Side-chain changes in a nanobody against a Steroidobacter MmcQ/YjbR protein

A proline in a loop, just ahead of a leucine-rich helix, is the landmark of this site on a MmcQ/YjbR family DNA-binding protein from Steroidobacter. A second helix adds both nonpolar and charged side chains. The binder is a nanobody, and residues are numbered sequentially along each chain, not by an antibody scheme. All structures and binding outcomes here are computed; none is measured.

Target sequence, possibly one domain of the protein: MSRKPSADKVRTRVAAIVERLPEAKAVRSGEHLSLEVRQRRFGWFLADHHGDGRLALSCKAPPLLVGQLQQLVPEQFHLPKYVASKGWIGLWLDVPKVDWDQVEICLVEAYRMAAPKTLAAQLSG

Starting nanobody: EVQLVESGGGLVQAGESLRLSCAASGSIADAKYLGWYRQPPGKQREGVAAIVFGDLPLYAESVKGRFAISKANAKNTVYLQMNSLRPEDTAVYYCKVLLGNDSYWGQGTQVTVSS

Predicted complex (target, then binder):
Amino acid sequence: MSRKPSADKVRTRVAAIVERLPEAKAVRSGEHLSLEVRQRRFGWFLADHHGDGRLALSCKAPPLLVGQLQQLVPEQFHLPKYVASKGWIGLWLDVPKVDWDQVEICLVEAYRMAAPKTLAAQLSG
Amino acid sequence: EVQLVESGGGLVQAGESLRLSCAASGSIADAKYLGWYRQPPGKQREGVAAIVFGDLPLYAESVKGRFAISKANAKNTVYLQMNSLRPEDTAVYYCKVLLGNDSYWGQGTQVTVSS
């Protein structure tokens, strides 16, 4: 029995989280999803990106926090090439125990960084 | 300018518990990062646990399941509950807070775990 999740199932779950956010869209791009609010990208779902055979989320995060997340929990967080210094963090979505509450919190934070403040204010808490 | 003061360190035996506190002189409600580092004797400082994005706790693998981070915004205080302590948890423990583009560190509190 395969222990890796299906790309289709993971993609669908990411899209479901994003599409509950005010005016957010998960736009299919090949096997990937572009995660956007009002034409501003705040994340990607990536499947087999550049042939890596992995499933990952890449999303906005405060630039000073990116390295700290990776250093603290390297089994979950990774530094995407070329964009980590610009405030993007990677999350592996093909590990045995993905914490989907953690994934959702990271997506909501990325959304807050991209969305107009009036839209972000519609979120609970 | 925020000052951080750790307390609650001490000498304990393996298997016992300690609770560390980090009192901030100002509000931590908007902190991007509230966390604990430790420096074992003769080793580099390493991350232990953090609350990020206001409410997401994260843990180093070596302490997961034994340590719990929490905060009380009304008291401007971050806590680290350390259960099932081991000799390798011996270190100076430091509180770190990231507010805006500034990071702040406490002076540290010694935790010593004897076998």
């Amino acid at each position: 029995m395969s222990r890796k999740p299906s790309a289709d199932k993971v993609r669908t779950r990411v899209a479901a989280i994003v599409e509950r956010l005010p005016e957010a869209k998960a736009v299919r791009s090949g096997e990937h999803l572009s995660l956007e609010v009002r034409q501003r990208r705040f994340g990607w779902f990536l499947a087999d990106h550049h042939g890596d055979g992995r499933l990952a989320l890449s999303c906005k995060a405060p630039p000073l926090l990116v390295g700290q997340l990776q250093q603290l929990v390297p089994e979950q967080f990774h530094l995407p090439k070329y964009v980590a210094s610009k405030g993007w963090i990677g999350l592996w979505l093909d590990v045995p125990k993905v914490d989907w509450d953690q994934v959702e919190i990271c997506l909501v934070e990325a959304y807050r960084m991209a969305a107009p403040k009036t839209l972000a204010a519609q979120l609970s808490g | 300018e925020v000052q951080l003061v750790e307390s609650g360190g001490g000498l304990v035996q393996a298997g016992e518990s300690l609770r560390l506190s980090c009192a901030a002189s100002g509000s931590i409600a908007d902190a991007k990062y509230l966390g604990w580092y430790r420096q074992p004797p003769g080793k580099q400082r390493e991350g232990v646990a953090a609350i990020v994005f206001g409410d997401l706790p994260l843990y180093a693998e070596s302490v997961k399941g034994r340590f719990a981070i929490s905060k009380a915004n009304a008291k401007n205080t971050v806590y680290l509950q350390m259960n099932s302590l081991r000799p390798e948890d011996t270190a100076v423990y430091y509180c770190k807070v990231l507010l805006g583009n500034d990071s702040y560190w406490g002076q540290g509190t010694q935790v010593t775990v004897s076998s």

In the starting model, the nanobody's CDR1 lies against target P62, L65 and Q68, and its CDR3 meets target L64. CDR2 spans both helices, reaching from target P62 and L69 to Q102, I105 and E109. Every change is made in the nanobody, and each variant is compared with the parent, the best design up to that point.

1. F53T/N101I, in CDR2 and CDR3, ranks far worse than the starting design. The parent's F53 lies against target P62, L65, I105, C106 and E109, whereas its N101 only grazes target L64. The variant cannot be placed on the target with confidence. Losing a ring that bridges both helices is the likelier cause, although the two changes are not tested separately.

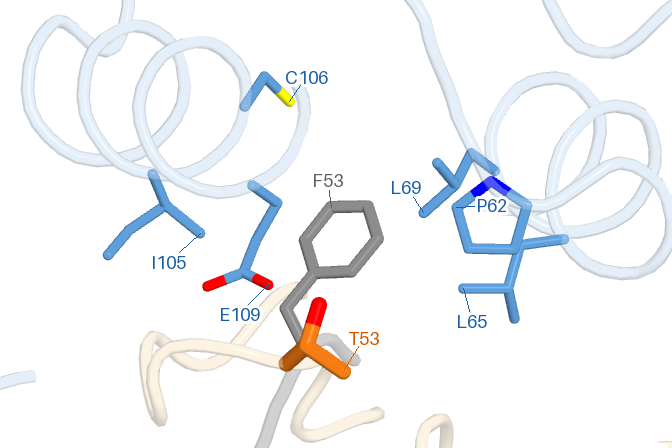
F53T beside target P62, L65, I105, C106 and E109, with the old side chain gray, the new one orange and target residues blue. Only one of the repeated predictions is pictured each time, with dashes for its possible hydrogen bonds; the description keeps to bonds found in a majority of the models.

2. K32L/Y33T, both in CDR1, scores far below the parent. Leucine keeps the lysine's contact with target P62. Threonine hydrogen-bonds to target Q68 but gives up the tyrosine's packing against L65 and Q68, and the binder's F53 loses touch with target C106. A small polar group may be a poor substitute for the ring, though either change could contribute.

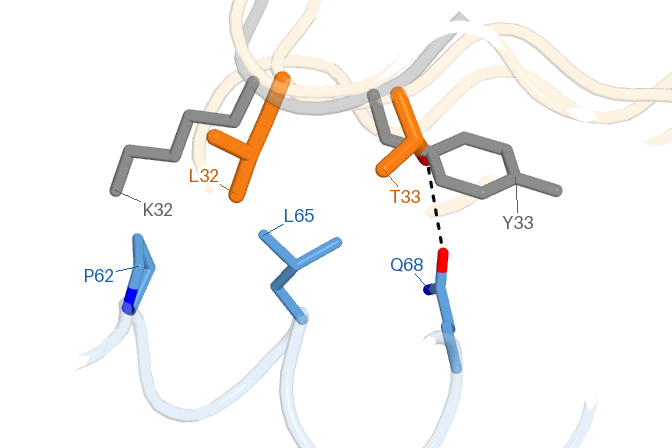
K32L/Y33T with target P62, L65 and Q68.

3. K32I is predicted to bind better and becomes the parent. Isoleucine rests on target P62, as lysine did, and a compact hydrocarbon plausibly suits the proline ring better than a flexible, charged chain. Elsewhere, the binder's K96 gains a hydrogen bond to target Q68, while its F53 loses contact with target C106. The result hints that Y33T was the costly change in variant 2, but leucine and isoleucine need not behave alike.

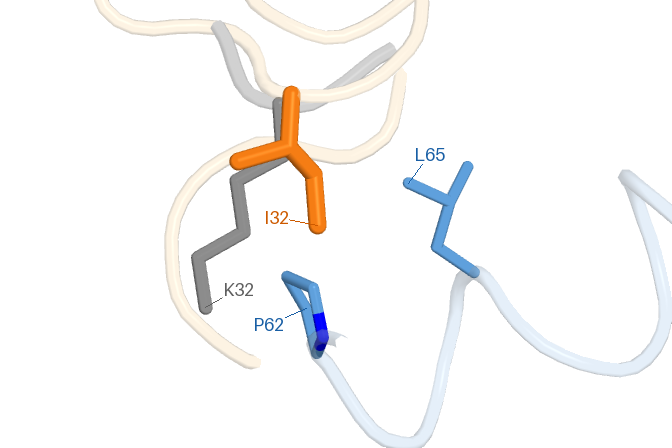
K32I with target P62 and L65.

4. F53W ranks about level with the parent, and phenylalanine stays. The larger ring keeps the contacts with target P62, L65 and E109 and adds L69, I105 and C106. This part of the site evidently has room for tryptophan, but the wider contact brings no predicted benefit.

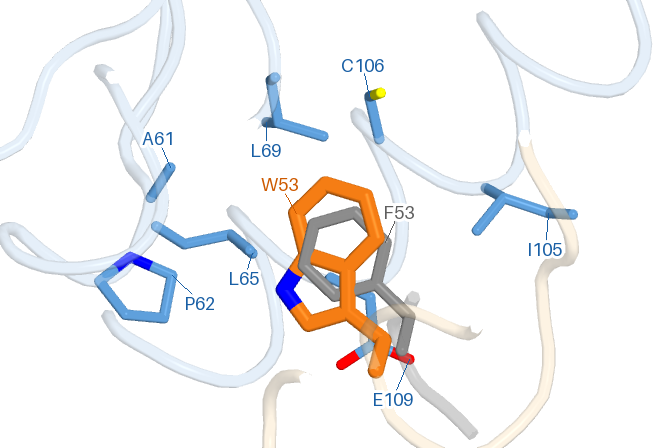
F53W among target P62, L65, L69, I105, C106 and E109.

5. L56F, in CDR2, leaves predicted affinity essentially unchanged and is not kept. Phenylalanine covers target Q102 and I105, as leucine does, and extends to D101. The binder's L58 also picks up target L72. Leucine seems already to supply what nonpolar packing can offer here.

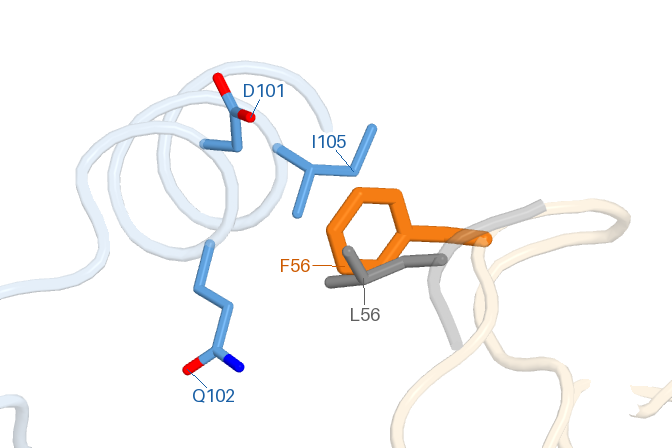
L56F with target D101, Q102 and I105.

6. With V52T, also in CDR2, predicted affinity decreases. Threonine has nearly the shape of valine and meets the same target residues, L65 and L69, but it puts a hydroxyl in place of a methyl. Holding a polar group against leucines probably costs hydration without repaying it. New contacts from the binder's F53 to target C106, and from its L56 to target D101, do not compensate.

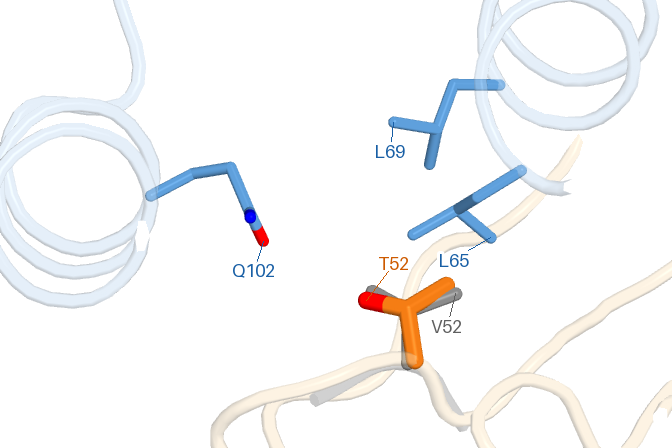
V52T with target L65, L69 and Q102.

7. L58Y, further along CDR2, is inferior by the score. The parent's leucine touches target Q102, while tyrosine also reaches L69, V73 and F77. The binder's K64 even gains a salt bridge to target E75. These added contacts do not explain the decline, and leucine is retained.

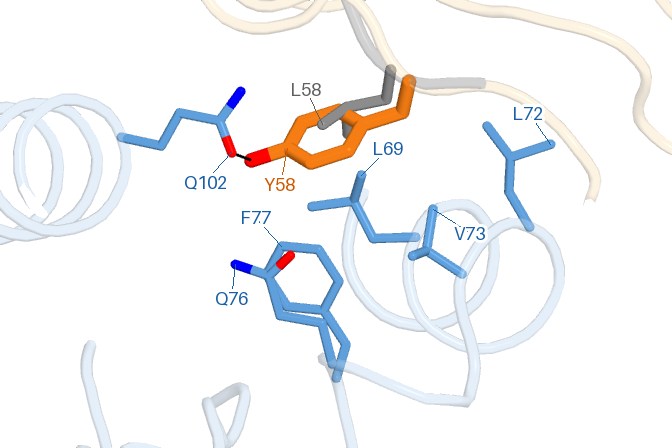
L58Y with target L69, V73, F77 and Q102.

8. The Y33P variant is predicted to bind far worse. Tyrosine lies against target L65 and Q68 in the parent, but with proline no reliable arrangement of the complex emerges. Proline removes the aromatic ring and also constrains the backbone, so lost packing and a distorted CDR1 are both plausible causes.

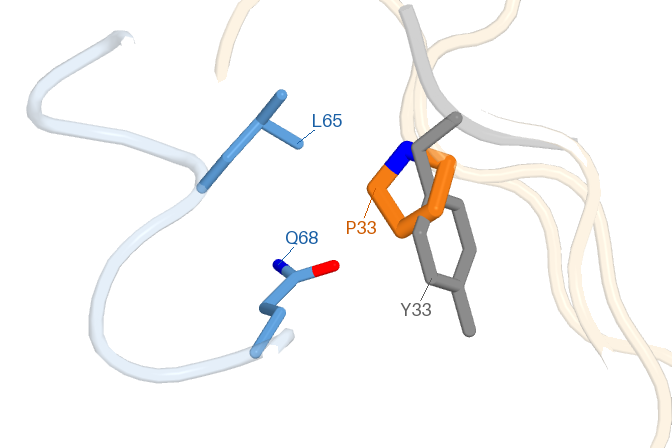
Y33P with target L65 and Q68.

9. L56H scores about the same as the parent and is set aside. Histidine keeps the contact with target I105 and loses the one with Q102. Together with L56F, this suggests that the position accepts rings of quite different polarity.

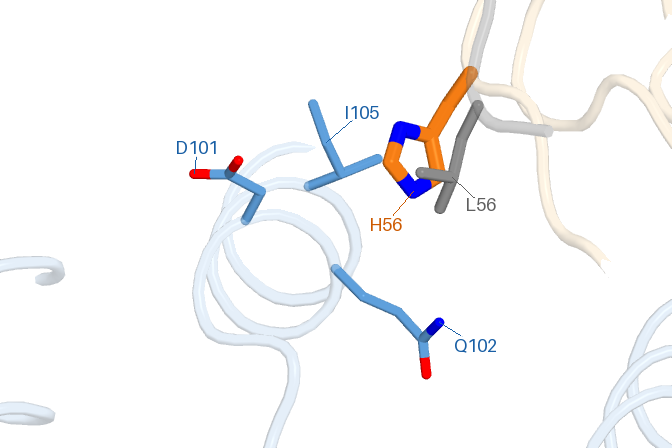
L56H with target D101, Q102 and I105.

10. P57I/L58R, a pair of CDR2 changes, ranks far worse. The proline's faint contact with target Q102 disappears with isoleucine. Arginine keeps the leucine's packing on Q102, hydrogen-bonds to it, touches target V73 and forms a salt bridge with target D99. The binder's K96 also packs against target Q68. Such gains do not account for the outcome. The proline may help shape the loop, or position 58 may dislike larger polar residues, as L58Y also hints.

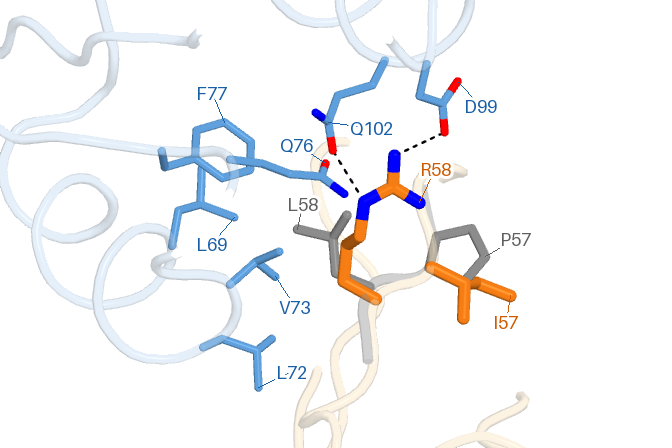
P57I/L58R with target V73, F77, D99 and Q102.

11. D102S, in CDR3, makes no appreciable difference to the ranking and is not carried forward. The binder's aspartate only brushes target L64, and serine has no consistent contact at all. The negative charge seems to matter little at this edge of the interface.

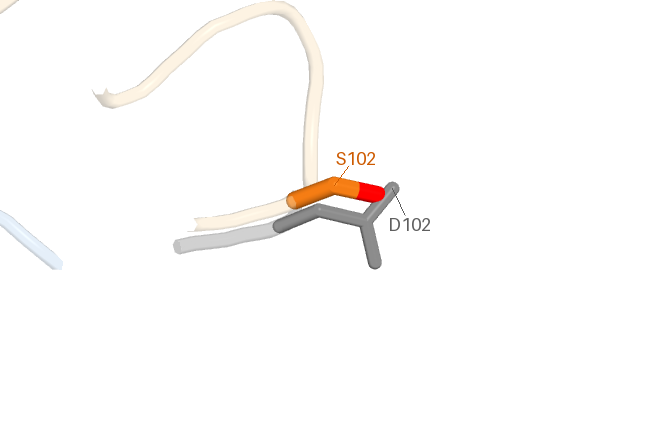
D102S, with no target residue near enough to be drawn.

12. G100N, in the same loop, is also about level by the score, so glycine remains. A marginal contact with target L64 gives way to no lasting contact. The loop appears to accommodate a side chain here without bringing it to bear on the target.

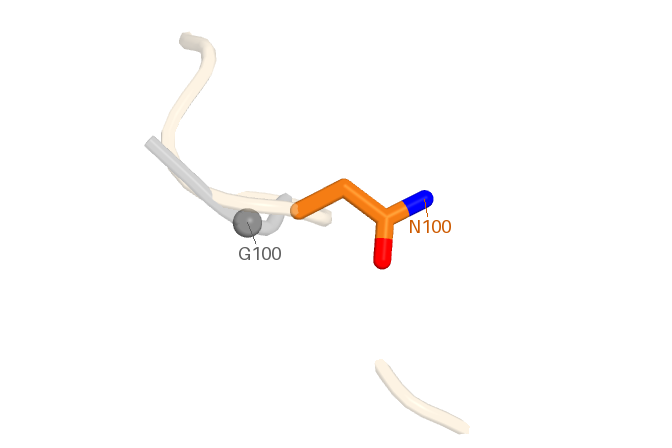
G100N, with no target residue within drawing range.

13. K96E, at the base of CDR3, scores below the parent. Lysine and glutamate both hydrogen-bond to target Q68, whose amide can act as acceptor or donor, so the contacts alone do not explain the difference. One possibility is that reversing the charge is unfavorable toward a site that carries acidic residues, including target E75 and E109.

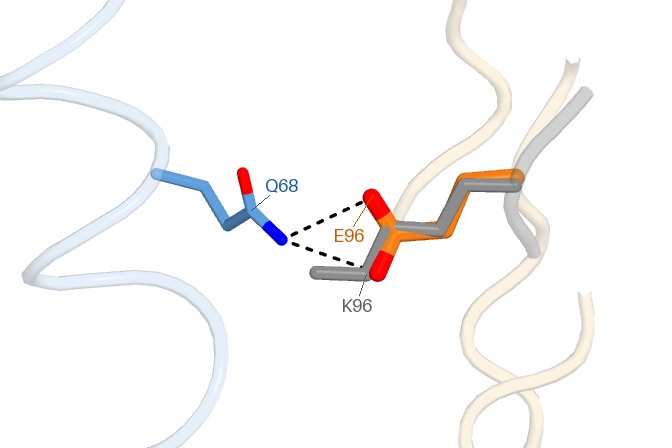
K96E with target Q68.

14. L56I lowers predicted affinity sharply. Both isomers pack against target Q102 and I105, so the contacts offer no explanation. Leucine, phenylalanine and histidine, which rank alike here, all branch at the gamma carbon. Isoleucine branches at the beta carbon, next to the backbone, and may therefore strain this part of CDR2.

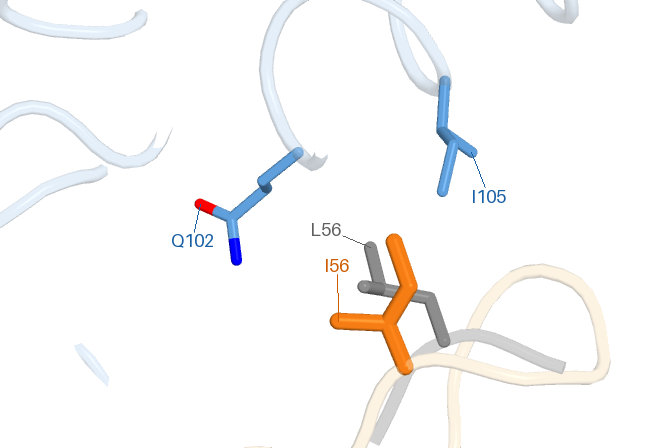
L56I with target Q102 and I105.

15. D102R ranks neither better nor worse to any clear degree, and aspartate stays. Like the binder's aspartate, arginine merely skims target L64. Negative, neutral and positive residues now score alike at this position, which suggests that positive charge is not rewarded just anywhere on the nanobody.

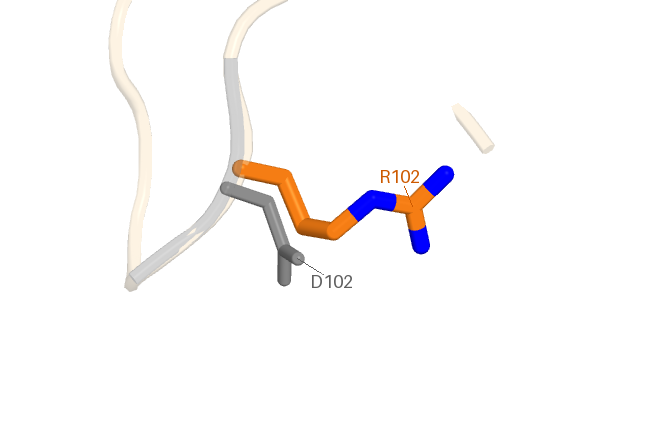
D102R, with no target residue close enough to be shown.

16. With D55R, in CDR2, predicted affinity increases, and this variant becomes the parent. Aspartate makes no steady contact, whereas arginine lays its chain against target I105 and forms a salt bridge with target E109. A long cationic side chain seems well suited to a helix face that offers hydrocarbon and carboxylate together. The gain comes despite the like charge of target R112 nearby and the loss of contact between the binder's L58 and target Q102.

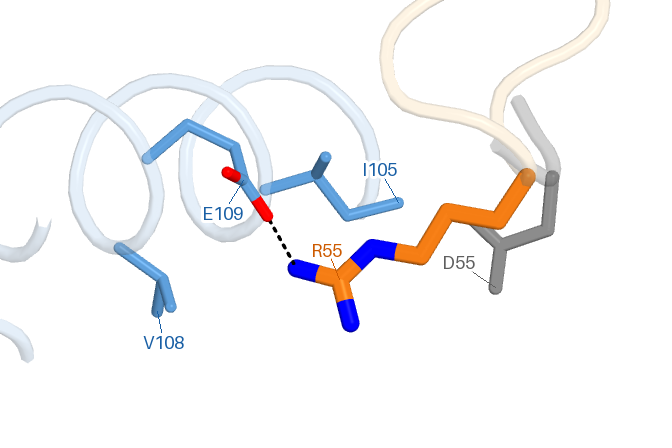
D55R with target I105, V108 and E109.

17. F53Y/G54R is superior by the score and takes over as parent. Tyrosine keeps the phenylalanine's contacts with target P62, L65 and E109 and adds I105 and C106. Where glycine had no regular contact, arginine makes a further salt bridge to target E109, again close to R112. Broader packing and added charge pairing could each help, and this variant cannot apportion the credit.

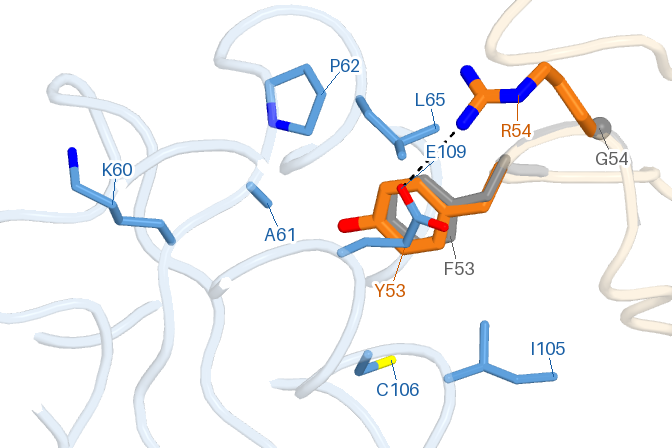
F53Y/G54R with target P62, L65, I105, C106 and E109.

18. Y33F/Y53F is predicted to bind worse, so both tyrosines stay. Each change removes only a hydroxyl. The binder's F33 still packs against target L65 and Q68, while its F53 holds P62, L65 and E109 but loses I105 and C106. At least one hydroxyl appears to matter. The lost contacts point toward position 53, but a role for position 33 is not excluded.

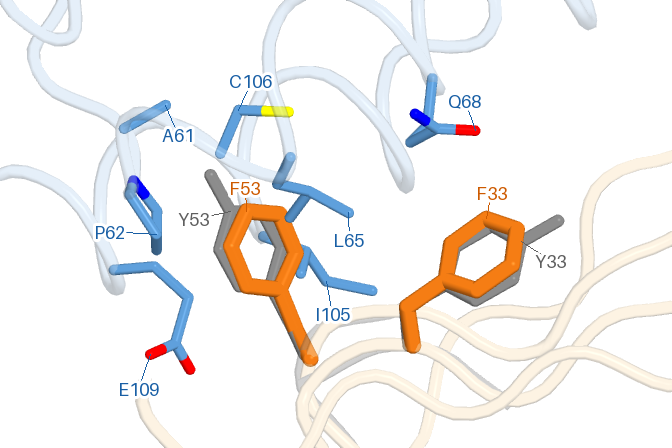
Y33F/Y53F with target P62, L65, Q68, I105, C106 and E109.

The best design overall is variant 17, which carries K32I/F53Y/G54R/D55R. It ranks far better than the starting nanobody, and its interface is predicted with confidence.

Final sequence: EVQLVESGGGLVQAGESLRLSCAASGSIADAIYLGWYRQPPGKQREGVAAIVYRRLPLYAESVKGRFAISKANAKNTVYLQMNSLRPEDTAVYYCKVLLGNDSYWGQGTQVTVSS

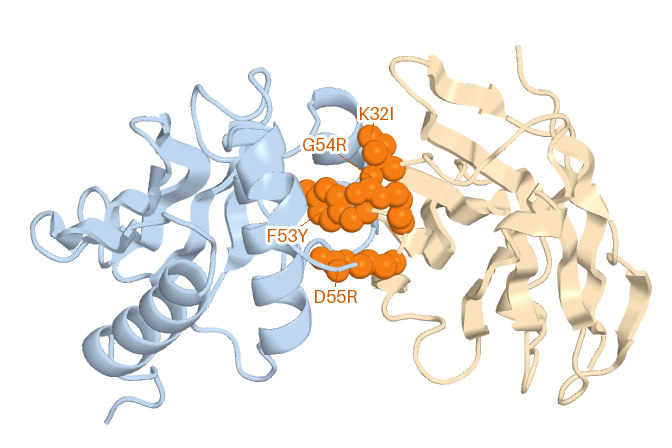
The final complex, with the target pale blue, the nanobody pale orange and the side chains that differ from the start as orange spheres.

For this target, the predictions favor a nonpolar and aromatic center with charge pairing beside it. The binder's I32 covers target P62, its Y33 lies on target L65 and Q68, and its V52 meets target L65 and L69. Position 53 bridges the two helices and appears to need an aromatic ring, with tyrosine in the best design. Arginines at binder positions 54 and 55 pair with target E109, although only R55 shows its benefit in isolation. The binder's K96 and framework Y37 hydrogen-bond to target Q68, while its L56, L58 and L98 rest on target I105, F77 and L64, respectively.

The predictions disfavor a hydroxyl at binder position 52, proline at 33, isoleucine at 56, tyrosine at 58 and glutamate at 96. Threonine at 33 or 53, and P57I/L58R, are also suspect, though seen only in paired changes. The substitutions tried at binder positions 100 and 102 make little difference. Extra contacts alone are a poor guide here: the favored designs match hydrocarbon to the target's proline and leucines, and place positive charge within reach of its E109.